Target, a putative restriction endonuclease domain-containing protein from Cyanophyceae: MNTFTIAIPKITPEQFLEICQANQDLRLELTASGEVIIMPPTFPWTGQINSRLNAQLWNWNDRTNLGIVFDSSTGFTLPNSAVRSPDASWVSNERWNSLTETQKKSEFSPIAPDFVIELRSSSDAIKTLREKMQEYIDNGVRLAWLIDPQTKQVEIYRQNQQVEVLNSPDTVNGEDVLPGFVLNLNKIW

Starting minibinder, 65 residues: MRLVIITLIISGPDDPDDRSVSRFVLRDPTDEQAAEFVRATRALVDSLRALGFRVEMTVERRDVR

Backbone model:
């Protein structure tokens, strides 16, 4: 089942939240231009890879206590008004604690994560994912990884830098954004 | 091959001439997949109508070679 896009004229973030609340069985995102994206459920193969990625990020954060890790069911409102649900994400404690309780618990938090992972599934067009990765960086994400199990490639997105492509890497480093984090891909490829 | 095609024509509550057209094609679905696809889309359409959007939804089922 492919991703579907519905253009809705002049939809507001408040209207989008209401649509999501009324359709909790749907995986929805909102583009900056007001398009609603309906995403299919994750197939088990992609889901188990996502679990392995999230577990490693979670374990690093549990040891360091530097921020909060979020799974693929989480939506963030970006500065350009898009609402996106990365497959994995991390927000530093300082930035997370700057939000009100309502912003944390009752909204698609108005914050770009410091770090995101997008995991390419068979239903994802690579061009669309690359545009989404650039959108993250343009909206304040500091480090973003596009992980493609089909090609065994990792694309690394950083602010004001060209995309770096790693071919069949054993590991990927979280750099200064995730100090001491090293993602192990040996159990994924 | 069996196709299920949904076409949505949506306009905002304030401007009926500001319209969008979205077309979705589900290729070779099972009967259960097709029914869930139509149900989920109709639920979304109902949510849009509750917000004051005008939505025209058509569903076409087609067999191709």
């Amino acid at each position: 089942m492919n991703t579907f896009t519905i253009a809705i004229p002049k939809i507001t973030p408040e209207q989008f939240l209401e649509i999501c609340q009324a359709n909790q069985d749907l995986r929805l995102e909102l583009t900056a231009s007001g398009e609603v994206i309906i995403m299919p459920p994750t197939f088990p193969w992609t889901g188990q890879i996502n679990s392995r990625l999230n577990a490693q990020l979670w374990n690093w954060n549990d040891r360091t206590n530097l921020g909060i890790v979020f799974d693929s069911s989480t939506g963030f409102t970006l500065p350009n008004s898009a609402v996106r649900s990365p497959d994995a994400s991390w927000v530093s404690n300082e930035r997370w604690n700057s939000l009100t309780e309502t912003q944390k618990k009752s909204e698609f938090s108005p914050i770009a994560p410091d770090f995101v992972i997008e995991l390419r599934s068979s239903s994802d067009a690579i061009k669309t994912l690359r545009e989404k990765m650039q959108e993250y960086i343009d909206n304040g994400v500091r480090l973003a990884w596009l992980i493609d199990p089909q090609t065994k490639q990792v694309e690394i997105y950083r602010q004001n830098q060209q995309v770096e492509v790693l071919n069949s890497p054993d590991t990927v480093n979280g750099e200064d954004v995730l100090p001491g984090f090293v993602l192990n891909l040996n159990k994924i490829w | 091959m069996r196709l299920v095609i949904i076409t949505l024509i949506i306009s905002g509550p304030d401007d009926p001439d500001d319209r969008s057209v979205s077309r979705f094609v589900l290729r070779d679905p099972t009967d259960e997949q097709a029914a869930e696809f139509v149900r989920a889309t109709r639920a979304l359409v109902d949510s849009l109508r509750a917000l004051g959007f005008r939505v025209e939804m058509t569903v076409e089922r087609r067999d191709v070679r």

The site comprised the target's N-terminal strand and flanking loops (M1 to I11), a helix bearing Q15, E18 and I19, the following loop with N23 and D25, and I38 on another strand. The binder met it with two strands, a helix and adjoining loops. All structures were computed, so every binding effect below is a prediction rather than a measurement. Each variant was made from, and compared with, the best design so far, called the parent.

## Variant 1

The mutation was L to V at position 51, where the binder's helix touched target Q15, E18 and I19. Predicted binding was reduced, and the parent stayed. The variant could not be placed reliably; valine's shorter reach or weaker helix preference may have been responsible.

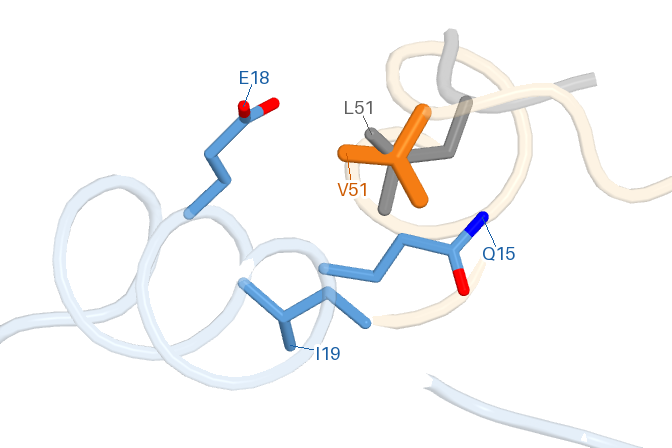
L to V at position 51, with the old side chain gray, the new one orange, and target Q15, E18 and I19 blue. Only one of the repeated predictions is pictured each time, with dashes for its possible hydrogen bonds; only those that persist from model to model count as bonds in the text.

## Variant 2

L to I at position 51 replaced the same leucine with its isomer. The predicted effect was negative, and the mutation was dropped. Isoleucine still touched target Q15, E18 and I19, suggesting that branching next to the backbone suited this helical site poorly.

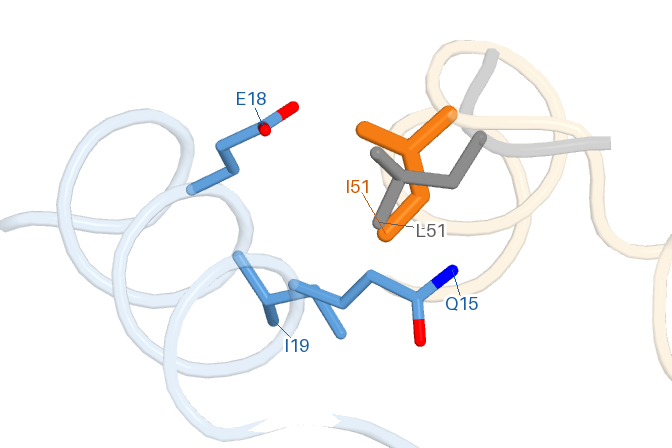
L to I at position 51, beside target Q15, E18 and I19.

## Variant 3

Four mutations came together: L to F at position 8, L to I at 26, R to M at 39 and A to V at 43. Binder L8 had touched target I6, L26 had no steady partner, R39 formed a salt bridge with target D25, and A43 grazed target N23.

Predicted binding was essentially unchanged, and none was kept. F8 retained the I6 contact. The salt bridge disappeared, but so did a like-charge approach between binder E36 and target D25, possibly offsetting the loss.

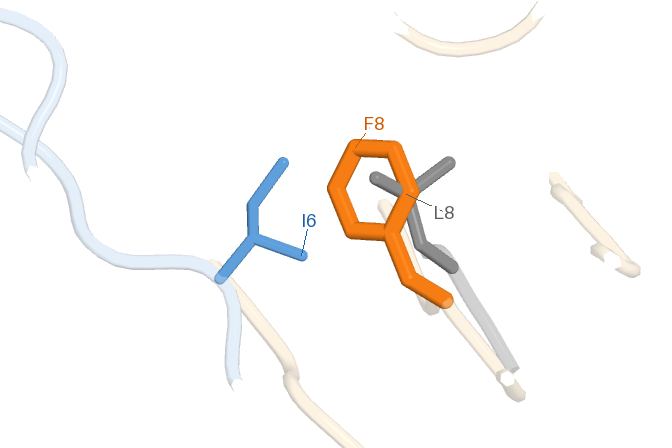
L to F at position 8, beside target I6.

## Variant 4

S to N at position 47 altered a helix residue hydrogen-bonded to target N23. Predicted binding was greatly reduced, so serine stayed. No dependable arrangement emerged, perhaps because the larger amide did not fit where the hydroxyl had.

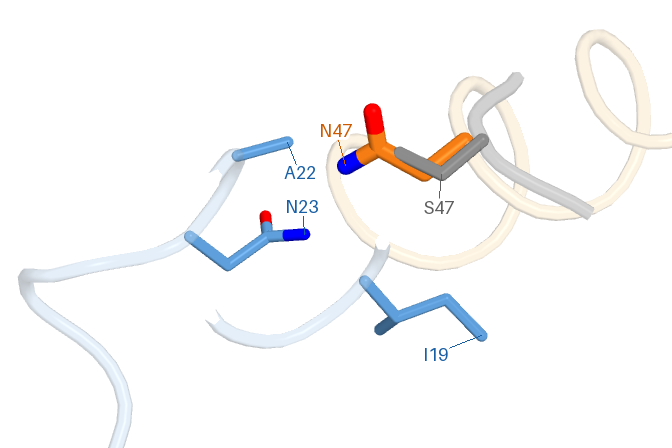
S to N at position 47, near target I19, A22 and N23.

## Variant 5

L to M at position 48 changed a helix residue resting against target I8 and I19. The predicted effect was neutral, and leucine was retained. Methionine touched only I8, though its similar hydrophobic bulk apparently sufficed.

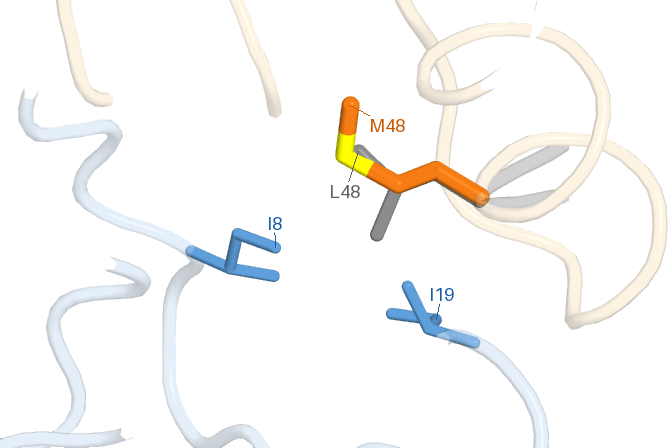
L to M at position 48, with target I8 and I19.

## Variant 6

G to P at position 12 changed a loop residue that had only brushed target P9. Predicted binding improved, and this variant became the parent. P12 lay against target P9 and K10; its ring probably added contact surface while stiffening the loop.

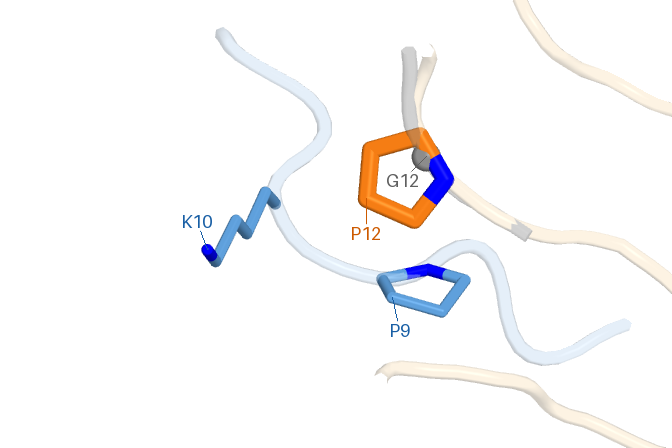
G to P at position 12, beside target P9 and K10.

## Variant 7

L to V at position 51 was repeated on the new parent, whose leucine still met target Q15, E18 and I19. The predicted effect was strongly negative, and the parent stood. Valine kept all three partners and added a backbone hydrogen bond to Q15, so the contacts alone did not explain the loss.

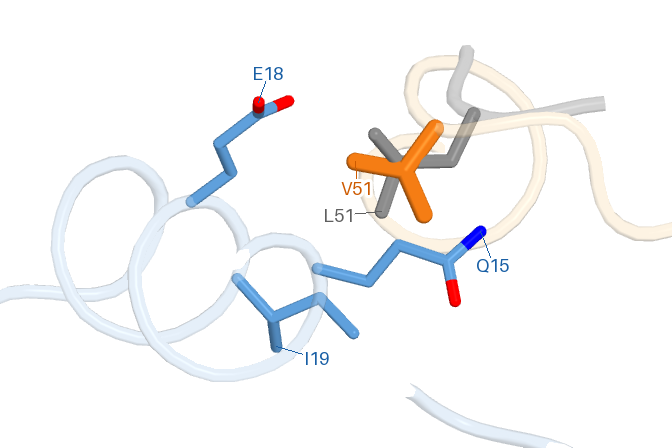
L to V at position 51, with target Q15, E18 and I19.

## Variant 8

F to Y at position 24 added a hydroxyl to a second-strand ring touching target F4, T5 and I6. Predicted binding was about the same, and tyrosine was not adopted. It kept F4 and hydrogen-bonded to the target's T3 backbone, which may have balanced losing T5 and I6.

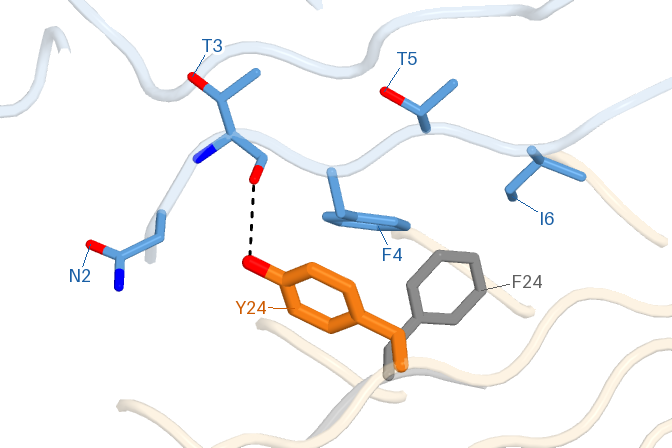
F to Y at position 24, along target N2 to I6.

## Variant 9

L to P at position 51 again replaced the leucine facing target Q15, E18 and I19. Predicted binding was sharply reduced, and the variant was discarded. Its placement was uncertain. Proline lacks a backbone amide hydrogen and probably disrupted the helix.

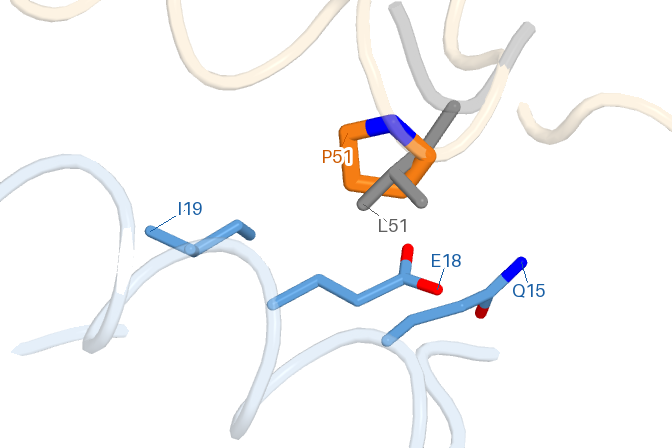
L to P at position 51, near target Q15, E18 and I19.

## Variant 10

R to E at position 19 reversed the charge of a loop residue grazing target P9. Predicted binding was effectively unchanged, so arginine remained. Glutamate made equally marginal contact, suggesting that charge mattered little here.

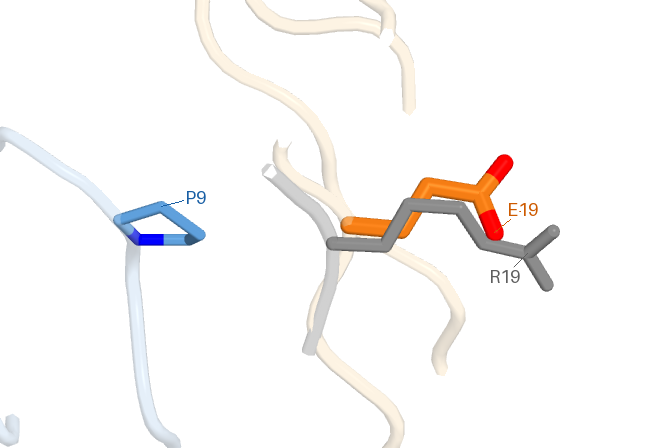
R to E at position 19, near target P9.

## Variant 11

S to L at position 22 replaced a second-strand serine hydrogen-bonded to the backbone of target A7. The predicted effect was large and negative, and serine stayed. The complex could not be modelled with confidence; leucine may have crowded the neighbouring strands while removing a useful hydroxyl.

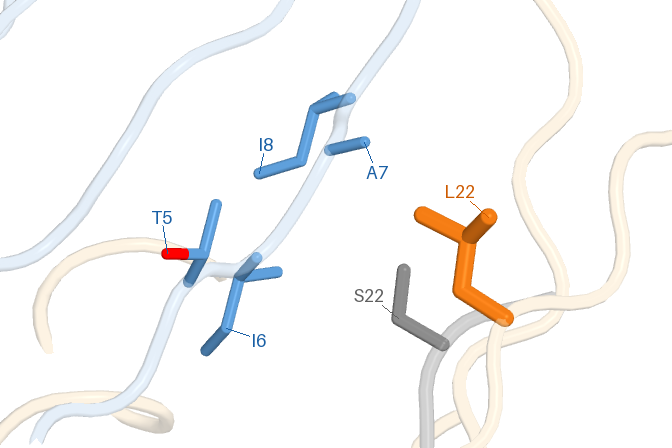
S to L at position 22, along target T5 to I8.

## Variant 12

F to K at position 24 exchanged the ring touching target F4, T5 and I6 for a flexible, charged chain. Predicted binding was greatly improved, making this the parent.

K24 touched target N2, T3 and F4 and hydrogen-bonded to the T3 backbone. Binder I6 and L8 also gained contact with target F4, and binder S22 with target I6. Tyrosine had bonded to T3 without benefit, so the likelier cause was closer packing once the ring was gone.

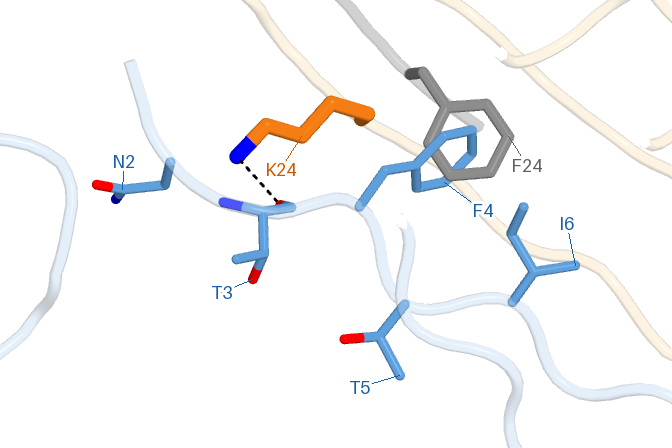
F to K at position 24, along target N2 to I6.

## Variant 13

This variant combined A to I at position 40, L to R at 44, L to G at 51 and F to I at 53. Binder A40 had grazed target L26 and I38, while L44 touched target I19, V36 and I38. L51 met target Q15, E18 and I19, and F53 met target I8 and Q15.

The predicted effect was strongly negative, and all four were dropped. No reliable binding arrangement was found. Burying arginine among hydrophobic residues or losing L51 could account for this, but neither was isolated here.

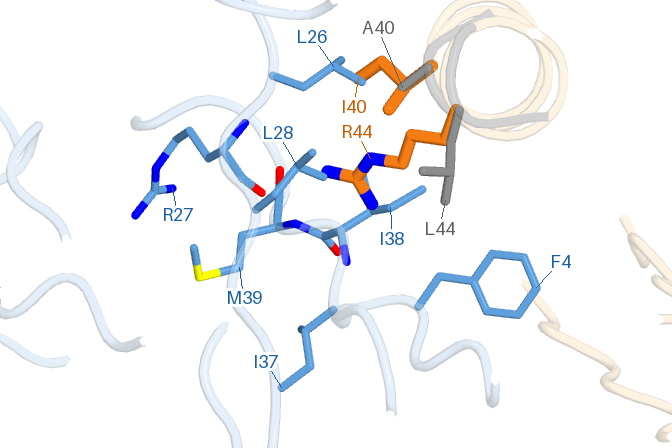
L to R at position 44 and A to I at 40, laid onto the parent's pose, near target F4, L26, L28 and I38.

## Variant 14

The helix received Q to E at position 33, F to W at 37, A to M at 40 and L to V at 44. Binder Q33 had touched target M1, and F37 target M1 and F4. A40 had skimmed target L26 and I38, and L44 met target I19, V36 and I38.

The predicted effect was positive, and all four were carried forward. W37 reached target N2, T3, F4, I38 and P40, while M40 settled against target L26 and I38. E33 had no steady partner, and V44 kept only I38. The larger side chains at 37 and 40 plausibly covered more hydrophobic surface, although no single mutation could be credited.

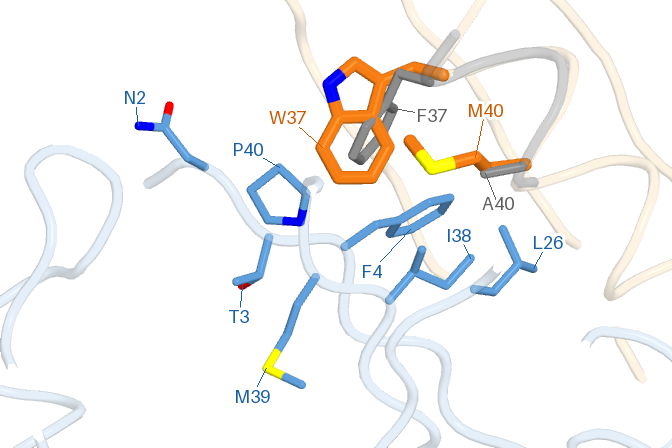
F to W at position 37 and A to M at 40, with target N2 to F4, L26 and I38 to P40.

## Variant 15

F to Y at position 53 changed a loop residue touching target I8 and Q15. Predicted binding held level, and the parent stayed. Y53 touched target I8 and P9 and hydrogen-bonded to the P9 and I11 backbones, perhaps only repaying the cost of removing its hydroxyl from water.

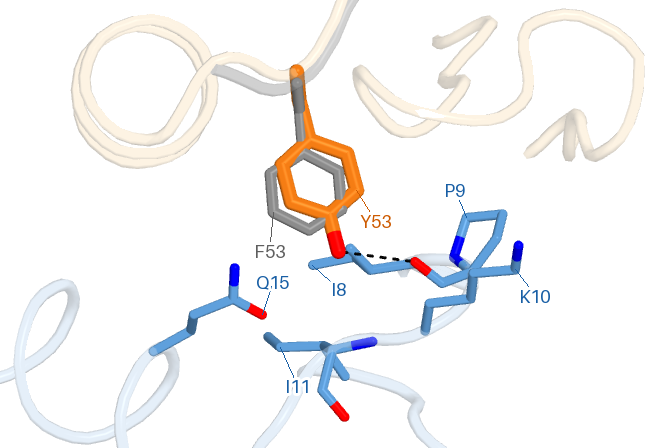
F to Y at position 53, beside target I8 to I11 and Q15.

## Variant 16

A to R at position 50 enlarged a helix residue lacking steady target contact. The predicted effect was neutral, and alanine was kept. Arginine found no partner either, probably facing solvent, although binder F53 gained contact with target I11.

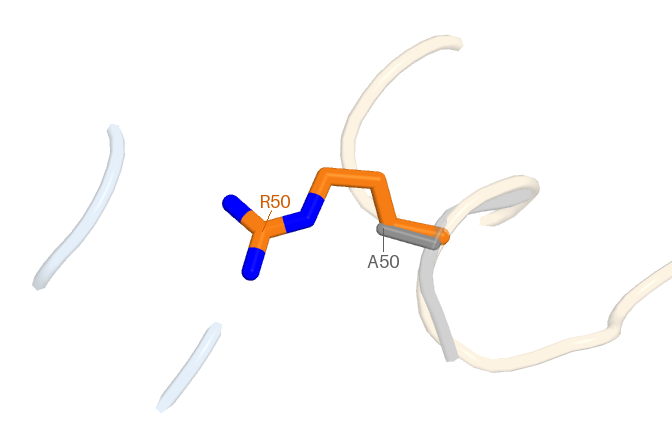
A to R at position 50, with no target residue close enough to draw.

## Variant 17

D to N at position 18 neutralised a loop residue touching target P9. Predicted binding was about unchanged, and the parent was retained. N18 kept that contact, suggesting the charge was dispensable. Elsewhere, binder K24 shifted a hydrogen bond from the backbone of target M1 to that of N2, and binder W37 gained contact with M1.

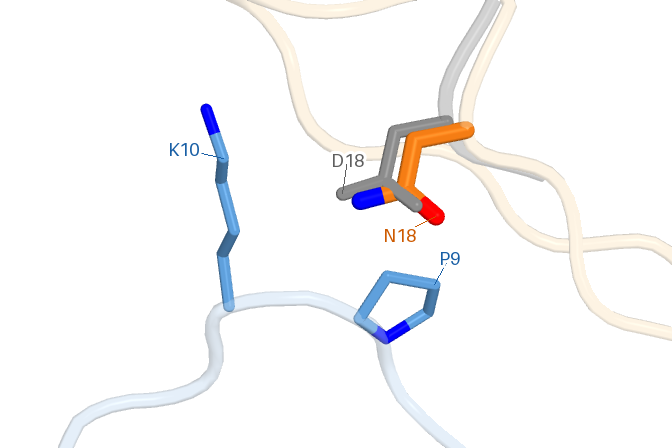
D to N at position 18, near target P9 and K10.

## Final design

The best design was variant 14: MRLVIITLIISPPDDPDDRSVSRKVLRDPTDEEAAEWVRMTRAVVDSLRALGFRVEMTVERRDVR

It carried P12, K24, E33, W37, M40 and V44. Predicted binding was greatly improved over the start, and the interface was modelled with confidence.

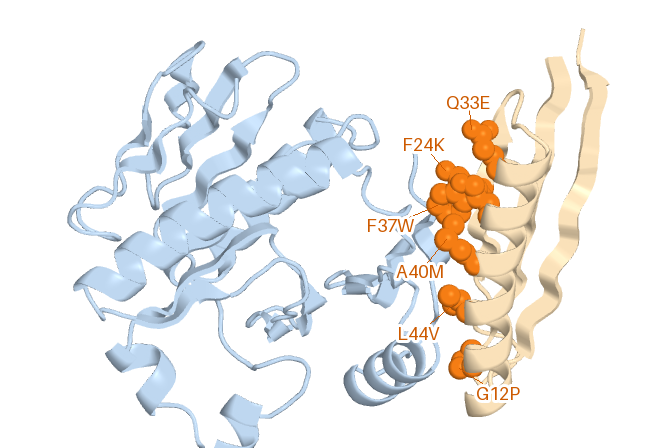
The final complex, with the target pale blue, the binder pale orange and side chains that differ from the start as orange spheres.

## What this target wants

Along the target's N-terminal strand, the predictions favored small polar binder residues, with S20 and S22 bonding to the A7 backbone, and hydrophobic residues at 6, 8 and 10 alongside. Lysine was preferred to an aromatic ring at 24, and proline to glycine at 12, beside target P9 and K10.

On the binder's helix, they favored a combination including bulky W37 and M40 over target F4, L26 and I38. Serine suited 47, opposite target N23, and leucine suited 51, against the target helix. Position 48 accepted leucine or methionine and 53 phenylalanine or tyrosine, while charge changes at 18, 19 and 50 mattered little. The predictions argued against enlarging S22 or S47, against valine, isoleucine or proline at 51 and, less certainly, against burying a charge at 44.